# Changing a minibinder against an SH3 domain-containing protein

The surface this binder covers combines exposed leucine and tryptophan side chains with charged loops and the end of the target chain. It belongs to an SH3 domain-containing protein from Streptomycetaceae, and the sequence shown may be a single domain of it. All structures and binding effects here are computed rather than measured, and they may be mistaken.

Target sequence: MKLLLRRTATAATVGTLLLGGVLVTATSASAAGSSTCNIDDAKPGSVWETSTSNVNLRSGPGTGYSSKGQLRSGTNFTYHCSYLTSDGKNLWYYGTVREGYHKGVSGWVSWRYAHLA

Starting binder, 81 residues: ETLEERERRLRADPEFRRLLEEAGVPPGPEATAKLFAKLGFPGGLIALIVAVFRAAVARNPEKRREYHAMMQRLMERYVDQ

Co-folded model of the target and the binder:
């Protein structure tokens, strides 16, 4: 059962609220889980790693989402799925950290800073 | 550089052409447009590279690590600026 509107990344159209229409929330993006992904993992449970230091582990697939903290270079995470943005300009990886301070924390990293281990 | 010029350079890149060959996808824009339509992808360079990567993995899943490294290098070369 699909949750109402949770899979829709509604664009923040602030101040253009129509009476009787679907409310478009305007502000900070909420946390996003694996249901946001539009690219599945063909081999579930793959181990991936960060390629640089100070990689933000974000609450959602975008720089507008808050960071849960930063990962050091070479931090292993279990890859779950990816999100290709609707404009086709970015790719975000969703995973769960396997080691270090953020072990067990799930979140999103940019394609620029992670790869299959 | 325009998106069209960058796409032309990507399509001429030997590594991308090898990925197309591994994927069984002819090198022209018509074949890749059909792949986009099948997958429901938006346009753009990331979509092109990812779609071909997924097609290559579907044909030769044992080479997934190699194809992913190719995809990463192609994205770094043509997408990031």
């Amino acid at each position: 059962m699909k949750l109402l509107l949770r899979r829709t990344a509604t664009a923040a159209t602030v101040g253009t609220l129509l009476l009787g229409g679907v409310l478009v929330t305007a502000t900070s993006a909420s946390a996003a889980g694996s249901s946001t992904c539009n690219i599945d993992d063909a081999k579930p449970g793959s181990v991936w790693e960060t390629s640089t230091s100070n990689v933000n582990l974000r609450s959602g697939p975008g720089t507008g989402y808050s960071s849960k903290g930063q990962l050091r270079s070479g931090t292993n995470f279990t890859y779950h799925c990816s999100y290709l943005t609707s404009d086709g300009k970015n790719l975000w990886y969703y995973g769960t950290v396997r080691e270090g301070y953020h072990k067990g924390v799930s979140g999103w990293v940019s394609w620029r800073y992670a790869h299959l281990a | 550089e325009t998106l069209e010029e960058r796409e032309r350079r990507l399509r001429a890149d030997p590594e991308f052409r090898r990925l197309l060959e591994e994927a069984g996808v002819p090198p022209g824009p018509e074949a890749t447009a059909k792949l986009f339509a099948k997958l429901g992808f938006p346009g753009g360079l990331i979509a092109l590279i990812v779609a071909v990567f997924r097609a290559a993995v579907a044909r030769n899943p044992e080479k997934r690590r190699e194809y992913h490294a190719m995809m990463q290098r192609l994205m770094e070369r043509y997408v990031d600026q």

The binder's helix 5 supplies much of the starting interface. Its H68 rests against target W48, H115 and L116, while its Q72, M75 and E76 gather around target W111. On helix 4, binder I46 meets target L84, K89 and N90. Salt bridges join binder R64 to target D41 and binder D80 to target R112.

Each mutant is built from the incumbent, the best design so far, and compared with it. Changes always refer to binder residues.

## H68W and M75V

H68W with M75V is expected to weaken binding greatly. Tryptophan adds bulk where binder H68 meets target W48, H115 and L116, and valine shortens the side chain that reaches target L91 and W111. Crowding or lost packing could be responsible, but the mutant has no reliable modelled placement to inspect. The starting design remains the incumbent.

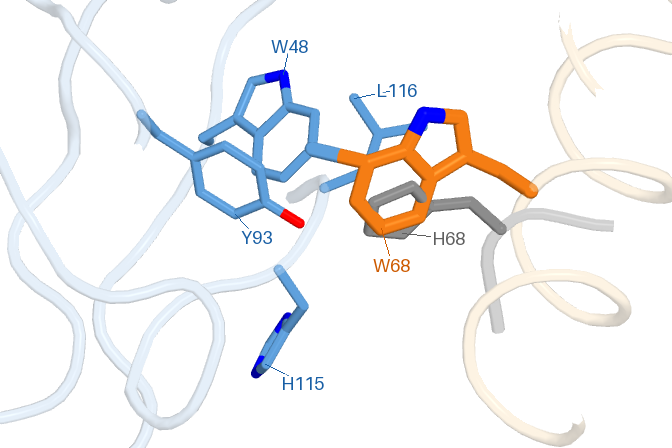
H68W near target W48, Y93, H115 and L116, with the old side chain gray, the new one orange and target residues blue. The close-ups each come from a single predicted structure, whose polar contacts are dashed; some don't hold up in repeat predictions, and the text doesn't count them.

## F41H and F53K

Predicted affinity annotation (F41H, F53K): an improvement over the incumbent. On helix 4, F53 has no lasting target contact, whereas lysine forms a salt bridge with target D41 and a hydrogen bond to its backbone. In the binder's loop, H41 keeps the contact with target L84 but gives up I39, which binder L39 now touches. Binder R64 also gains packing against target L116.

A positive side chain plausibly suits this acidic loop, though neither change is tested alone. Both are carried forward.

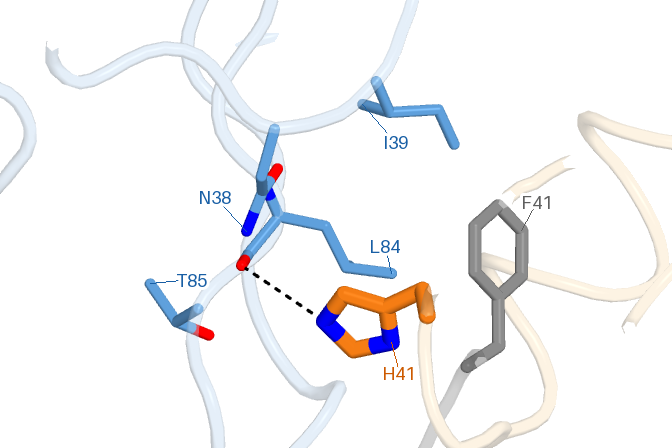
F41H beside target N38, I39, L84 and T85.

## R18E and V79T

A note on R18E with V79T: the pair sharply weakens predicted affinity. Binder R18, on helix 2, has no persistent target contact, and V79, in the tail, only grazes target K89. The mutant nevertheless cannot be placed with confidence, a result these contacts do not explain. Neither change is kept.

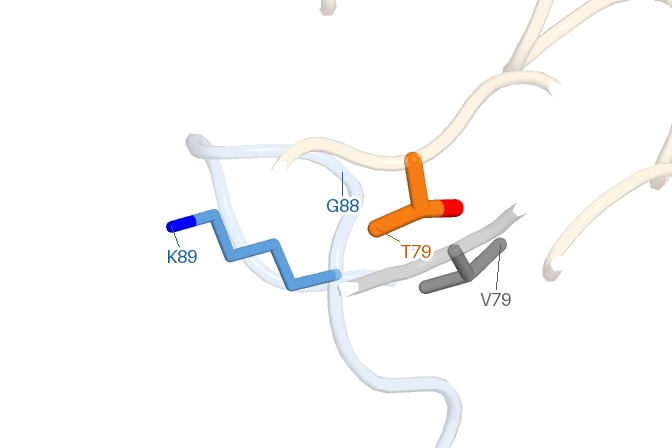
V79T beside target G88 and K89.

## I46H, R65I, H68L and M75V

Here's what I46H, R65I, H68L and M75V do to this binder: they lower its predicted affinity steeply. In the incumbent, I46 lies against target L84, K89, N90 and L91, a partly greasy patch that may suit polar histidine poorly. The other changes alter helix 5 where it meets target L116, W48 and W111. No dependable complex emerges to separate these effects, and the incumbent stays.

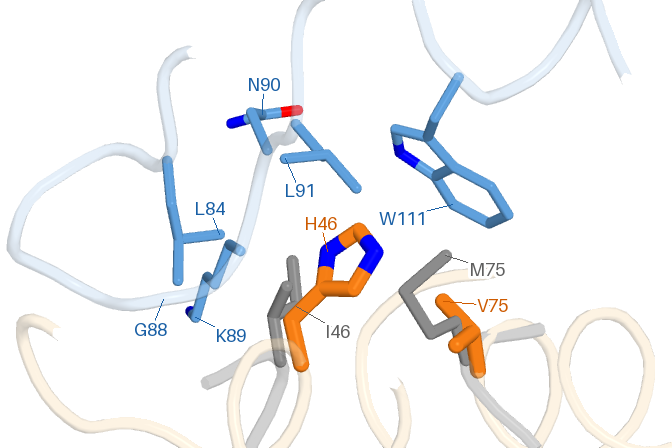
I46H and M75V with target L84, K89, N90, L91 and W111.

## K53M and R54M

The modelled interface after K53M and R54M is plausibly about as stable as before. These helix 4 positions lose the salt bridge to target D41 and the hydrogen bonds to the backbone of D40 and D41. Binder D80 also loses its hydrogen bond to target R112. Both methionines, however, lie against target D41, suggesting that long neutral side chains can substitute for charge here. The changes are not adopted.

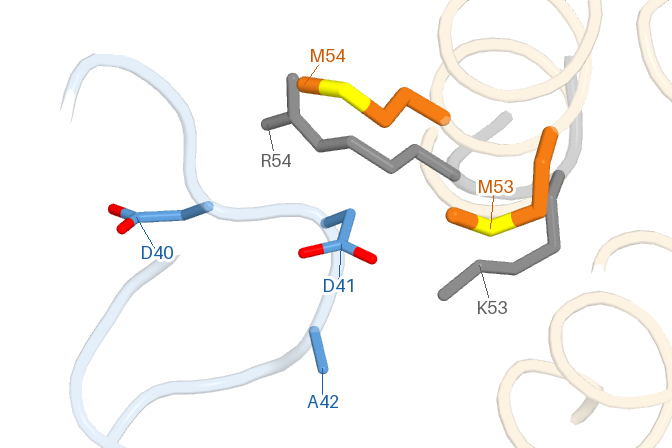
K53M and R54M beside target D40, D41 and A42.

## H41M, I46Y, A47M and R64Y

My guess, from the prediction, is that H41M, I46Y, A47M and R64Y weaken binding severely. Binder H41 and I46 both contact target L84, and A47 just brushes it, so larger side chains may crowd this spot. Binder R64 sits separately, against target L116. The mutant's placement is too uncertain to confirm any crowding, and it is set aside.

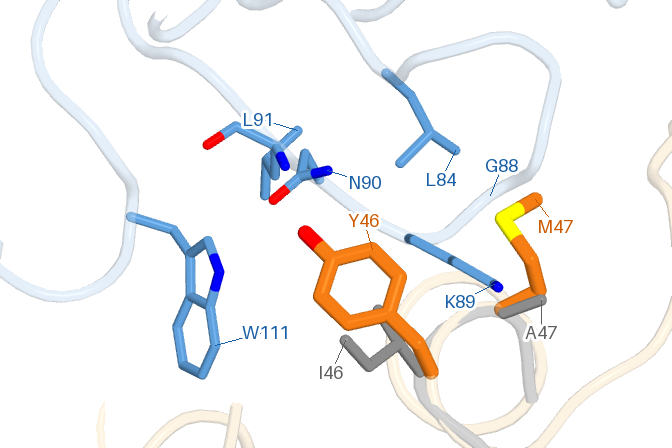
I46Y and A47M near target L84, K89, L91 and W111, with the old binder overlaid on the new pose.

## R54H and R64Y

R54H with R64Y is expected to leave binding roughly as is. Histidine preserves the hydrogen bond to the backbone of target D40 and packs against both D40 and D41. Tyrosine keeps the contact with target L116 and adds K43. Neither binder position seems to require arginine, but extra contacts bring no clear predicted gain. The incumbent is retained.

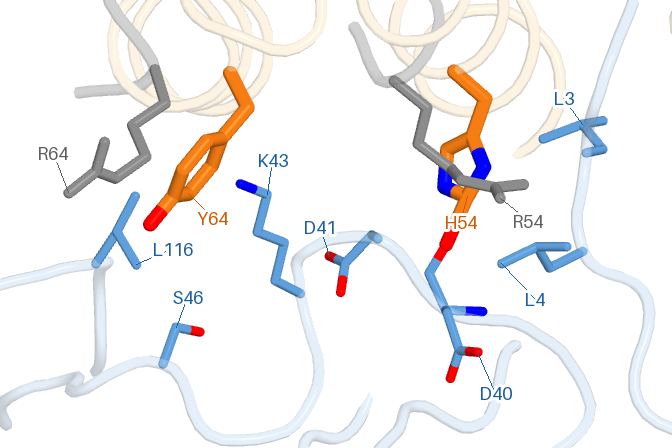
R54H and R64Y with target residues including D40, D41, K43 and L116.

## Q72V and D80Y

Predicted affinity annotation (Q72V, D80Y): a large decline from the incumbent. Binder Q72 hydrogen-bonds to the backbone of target W111, which a valine side chain cannot do, and valine is also less favorable in a helix. Binder D80 has a backbone hydrogen bond with target R112. Without a trustworthy bound structure, either change could be at fault, and both are dropped.

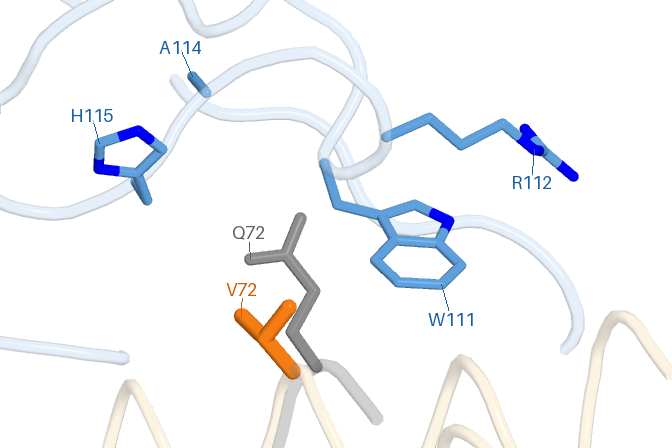
Q72V near target W111, R112, A114 and H115.

## L39V and A47E

A note on L39V with A47E: the pair weakens predicted affinity. On helix 3, the shorter valine no longer holds target I39. On helix 4, glutamate packs against target L84, bringing a charge to a hydrophobic side chain that alanine only brushes. Either could be costly.

Elsewhere, binder V50 gains target D41 and binder Q72 bonds to the backbone of target A114, while binder I46 loses target N90 and binder D80 loses its bond to target R112. The incumbent stands.

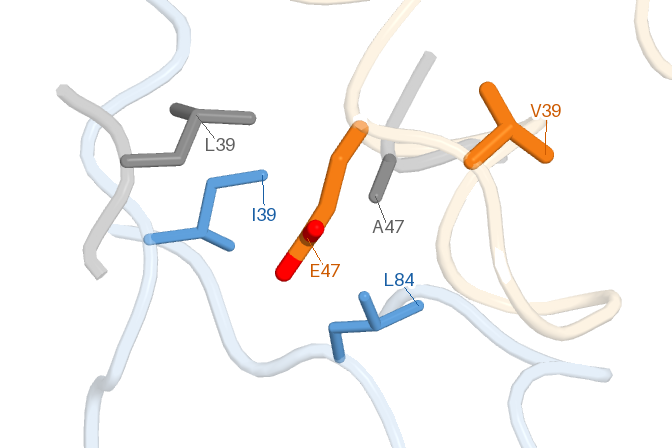
L39V and A47E with target I39 and L84.

## I46E, K53N, R64F and M71Y

Here's what I46E, K53N, R64F and M71Y do to this binder: they lower computed affinity greatly. Glutamate puts a charge where isoleucine meets target L84 and L91, and asparagine removes the charge paired with target D41. Aromatic rings replace binder R64, beside target L116, and binder M71, which skims target D41 and Y93. Burying a charge is one possible penalty, but the new arrangement is unresolved. Nothing is carried forward.

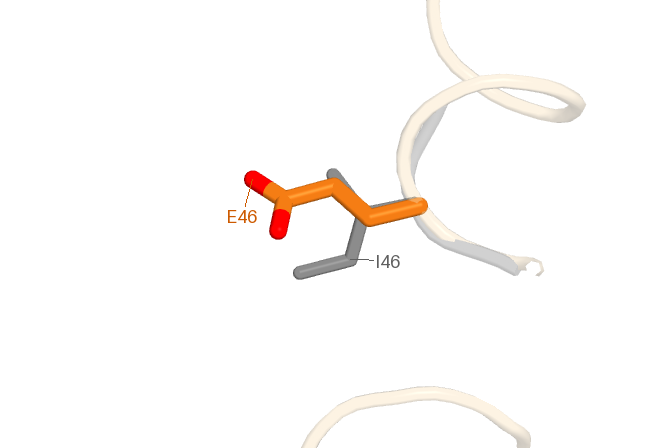
I46E, with the old binder overlaid on the new pose.

## I46T, R65M, M75W and V79W

The modelled interface after I46T, R65M, M75W and V79W is plausibly far less stable. Threonine offers target L84 and L91 less hydrophobic surface, while tryptophan at binder position 75 may be too large beside target L91 and W111. Binder R65 and V79 start with more limited contacts, at target L116 and K89 respectively. No convincing placement is found, and the incumbent is unchanged.

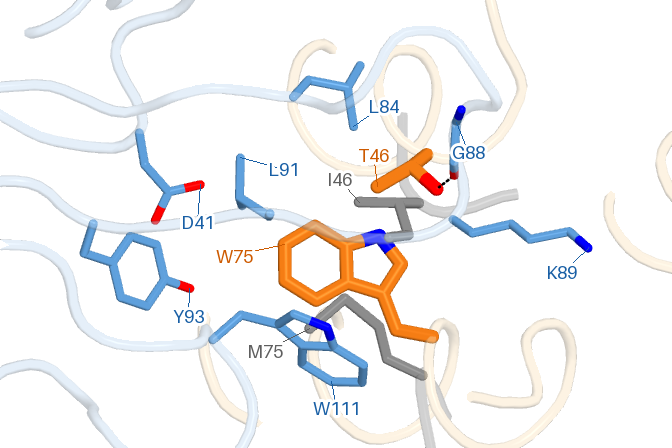
I46T and M75W near target L84, K89, L91, Y93 and W111.

## H41Y, M70E, Q72H and D80A

My guess is that H41Y, M70E, Q72H and D80A weaken binding greatly, as the computation predicts. Binder M70 has no steady partner on the target, but H41, Q72 and D80 engage target L84, W111 and R112 respectively. Disturbing the loop, helix 5 and the tail together may be too much, although the new contacts cannot be read reliably. These changes are discarded.

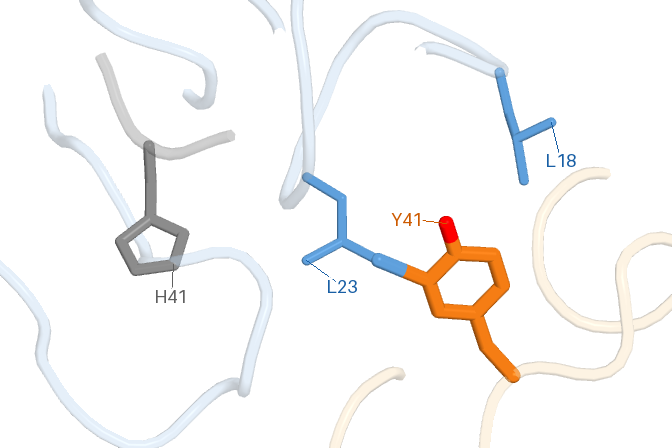
H41Y with target L18 and L23, the old binder overlaid on the new pose.

## K53F, M70R, Q72H and D80A

K53F, M70R, Q72H and D80A are expected to weaken binding by a wide margin. Restoring phenylalanine at binder position 53 removes the salt bridge and hydrogen bond to target D41, while position 70 still makes no lasting contact. Binder H72 stays against target W111 but bonds to target Y93 instead of the W111 backbone. Binder A80 trades a bond with target R112 for packing on W111.

The new contacts apparently fail to repay the lost polar ones, and the incumbent stays.

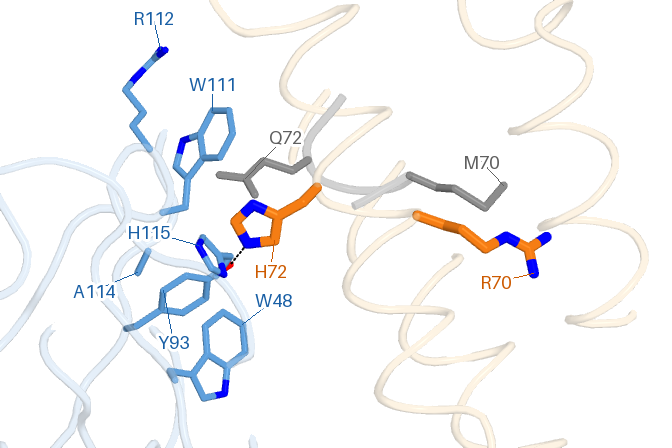
Q72H and M70R with target W48, Y93, W111 and R112.

## L39F, H68N, D80I and Q81S

Predicted affinity annotation (L39F, H68N, D80I, Q81S): a steep decline from the incumbent. Binder N68 loses target W48 and H115 and only grazes L116, suggesting that a small amide cannot replace the histidine ring. Binder F39 loses target I39, and binder S81 loses a faint touch on target R112. Although binder I80 packs against target W111 and R112, the whole binder shifts, making blame hard to assign. None of this is kept.

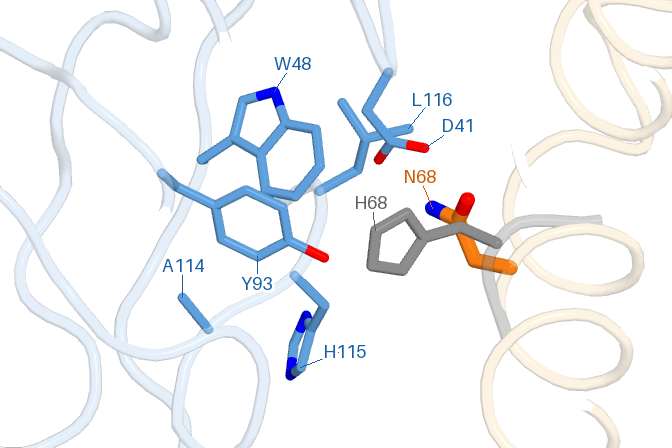
H68N among target W48, Y93, H115 and L116.

## V50I, R64M, E76F and D80T

A note on V50I, R64M, E76F and D80T: together they improve predicted affinity. On helix 4, valine contacts target I39, while the slightly larger isoleucine also reaches D41 and L91. On helix 5, phenylalanine extends the contact with target W111 to R112, both good partners for an aromatic ring. Binder M64 keeps target L116, and binder T80 keeps the backbone hydrogen bond with target R112.

New hydrogen bonds involving backbone also link binder H68 to target L116 and binder V79 to target R112. Fuller packing probably helps, though no single change can claim the gain. All four enter the new incumbent.

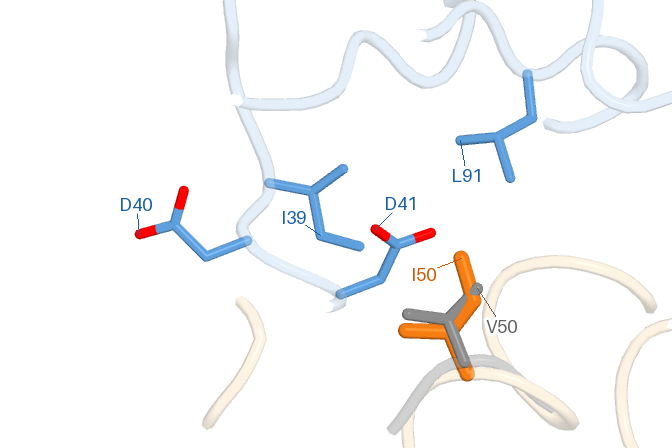
V50I beside target I39, D40, D41 and L91.

## M75F and F76R

Here's what M75F and F76R do to this binder: they lower predicted affinity sharply. Binder F75 reaches target L91 as well as W111, and binder M71 gains target D41. Arginine at position 76, however, scarcely reaches target W111 and loses R112, whose like charge may repel it. The hydrogen bonds from binder Q72 and V79 to target W111 and R112 also disappear. The incumbent holds.

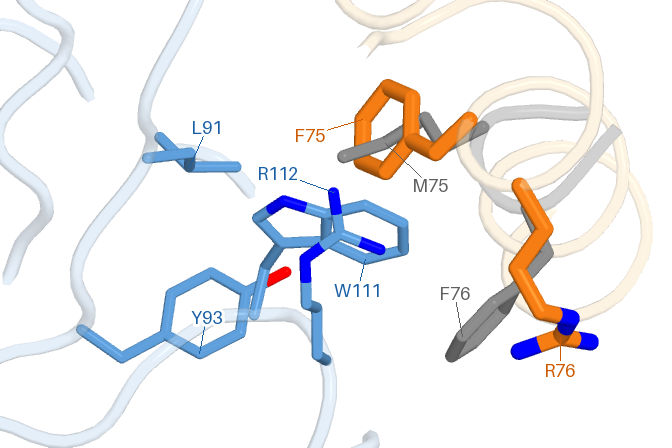
M75F and F76R with target L91, Y93, W111 and R112.

## I50V, R65L, H68F and Q72M

The modelled interface after I50V, R65L, H68F and Q72M is plausibly much less stable. Binder R65, H68 and Q72 hydrogen-bond to the target backbone at A117, L116 and W111 respectively, and their nonpolar replacements have no side-chain groups to do the same. Valine also trims the side chain that reaches target L91. These are likely costs, though no reliable complex is available to show them. The changes are not kept.

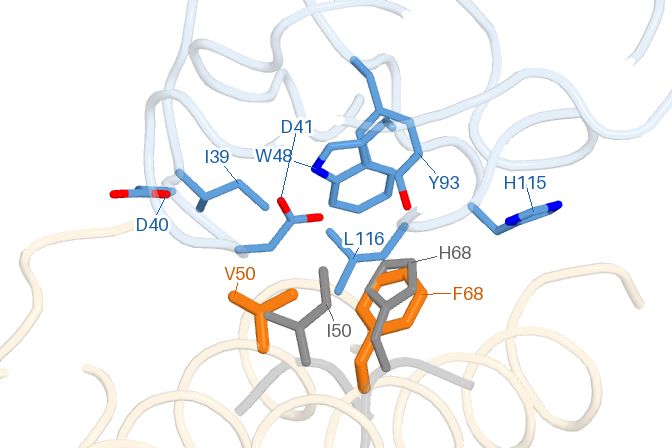
H68F and I50V with target I39, D41, W48, H115 and L116.

## What this target wants from a binder

The best design carries F41H, V50I, F53K, R64M, E76F and D80T. It is predicted to bind far better than the start, with a confidently modelled interface.

Final sequence: ETLEERERRLRADPEFRRLLEEAGVPPGPEATAKLFAKLGHPGGLIALIIAVKRAAVARNPEKMREYHAMMQRLMFRYVTQ

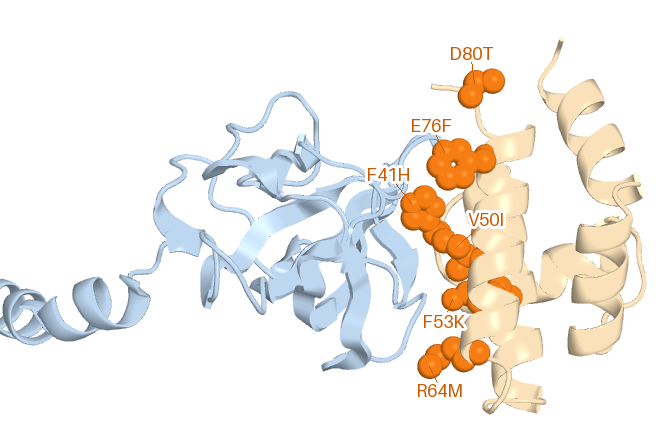
The final complex, with the target pale blue, the binder pale orange and side chains that differ from the start as orange spheres.

The predictions favor medium-sized aliphatic side chains, binder L39, I46 and I50, over target I39, L84 and L91. Beside them, binder H41 hydrogen-bonds to the backbone of target L84 and T85. Against target W111, they favor flexible M75 and aromatic F76, with the binder's tail holding target R112 through backbone hydrogen bonds.

They also favor polar side chains that can reach the target backbone: binder R65, H68 and Q72, with the H68 ring resting against target W48, H115 and L116. Binder K53 and R54 suit the target's acidic D40 and D41, although a methionine pair fares about as well. Binder position 64 appears tolerant, meeting target L116 as arginine, tyrosine or methionine.

The predictions discourage charge beside target L84, arginine facing target R112, and replacing binder I46, H68, Q72 or M75. Every mutant that alters one of those four positions is predicted to bind far worse, but each carries other changes too, so the individual preferences remain inferences.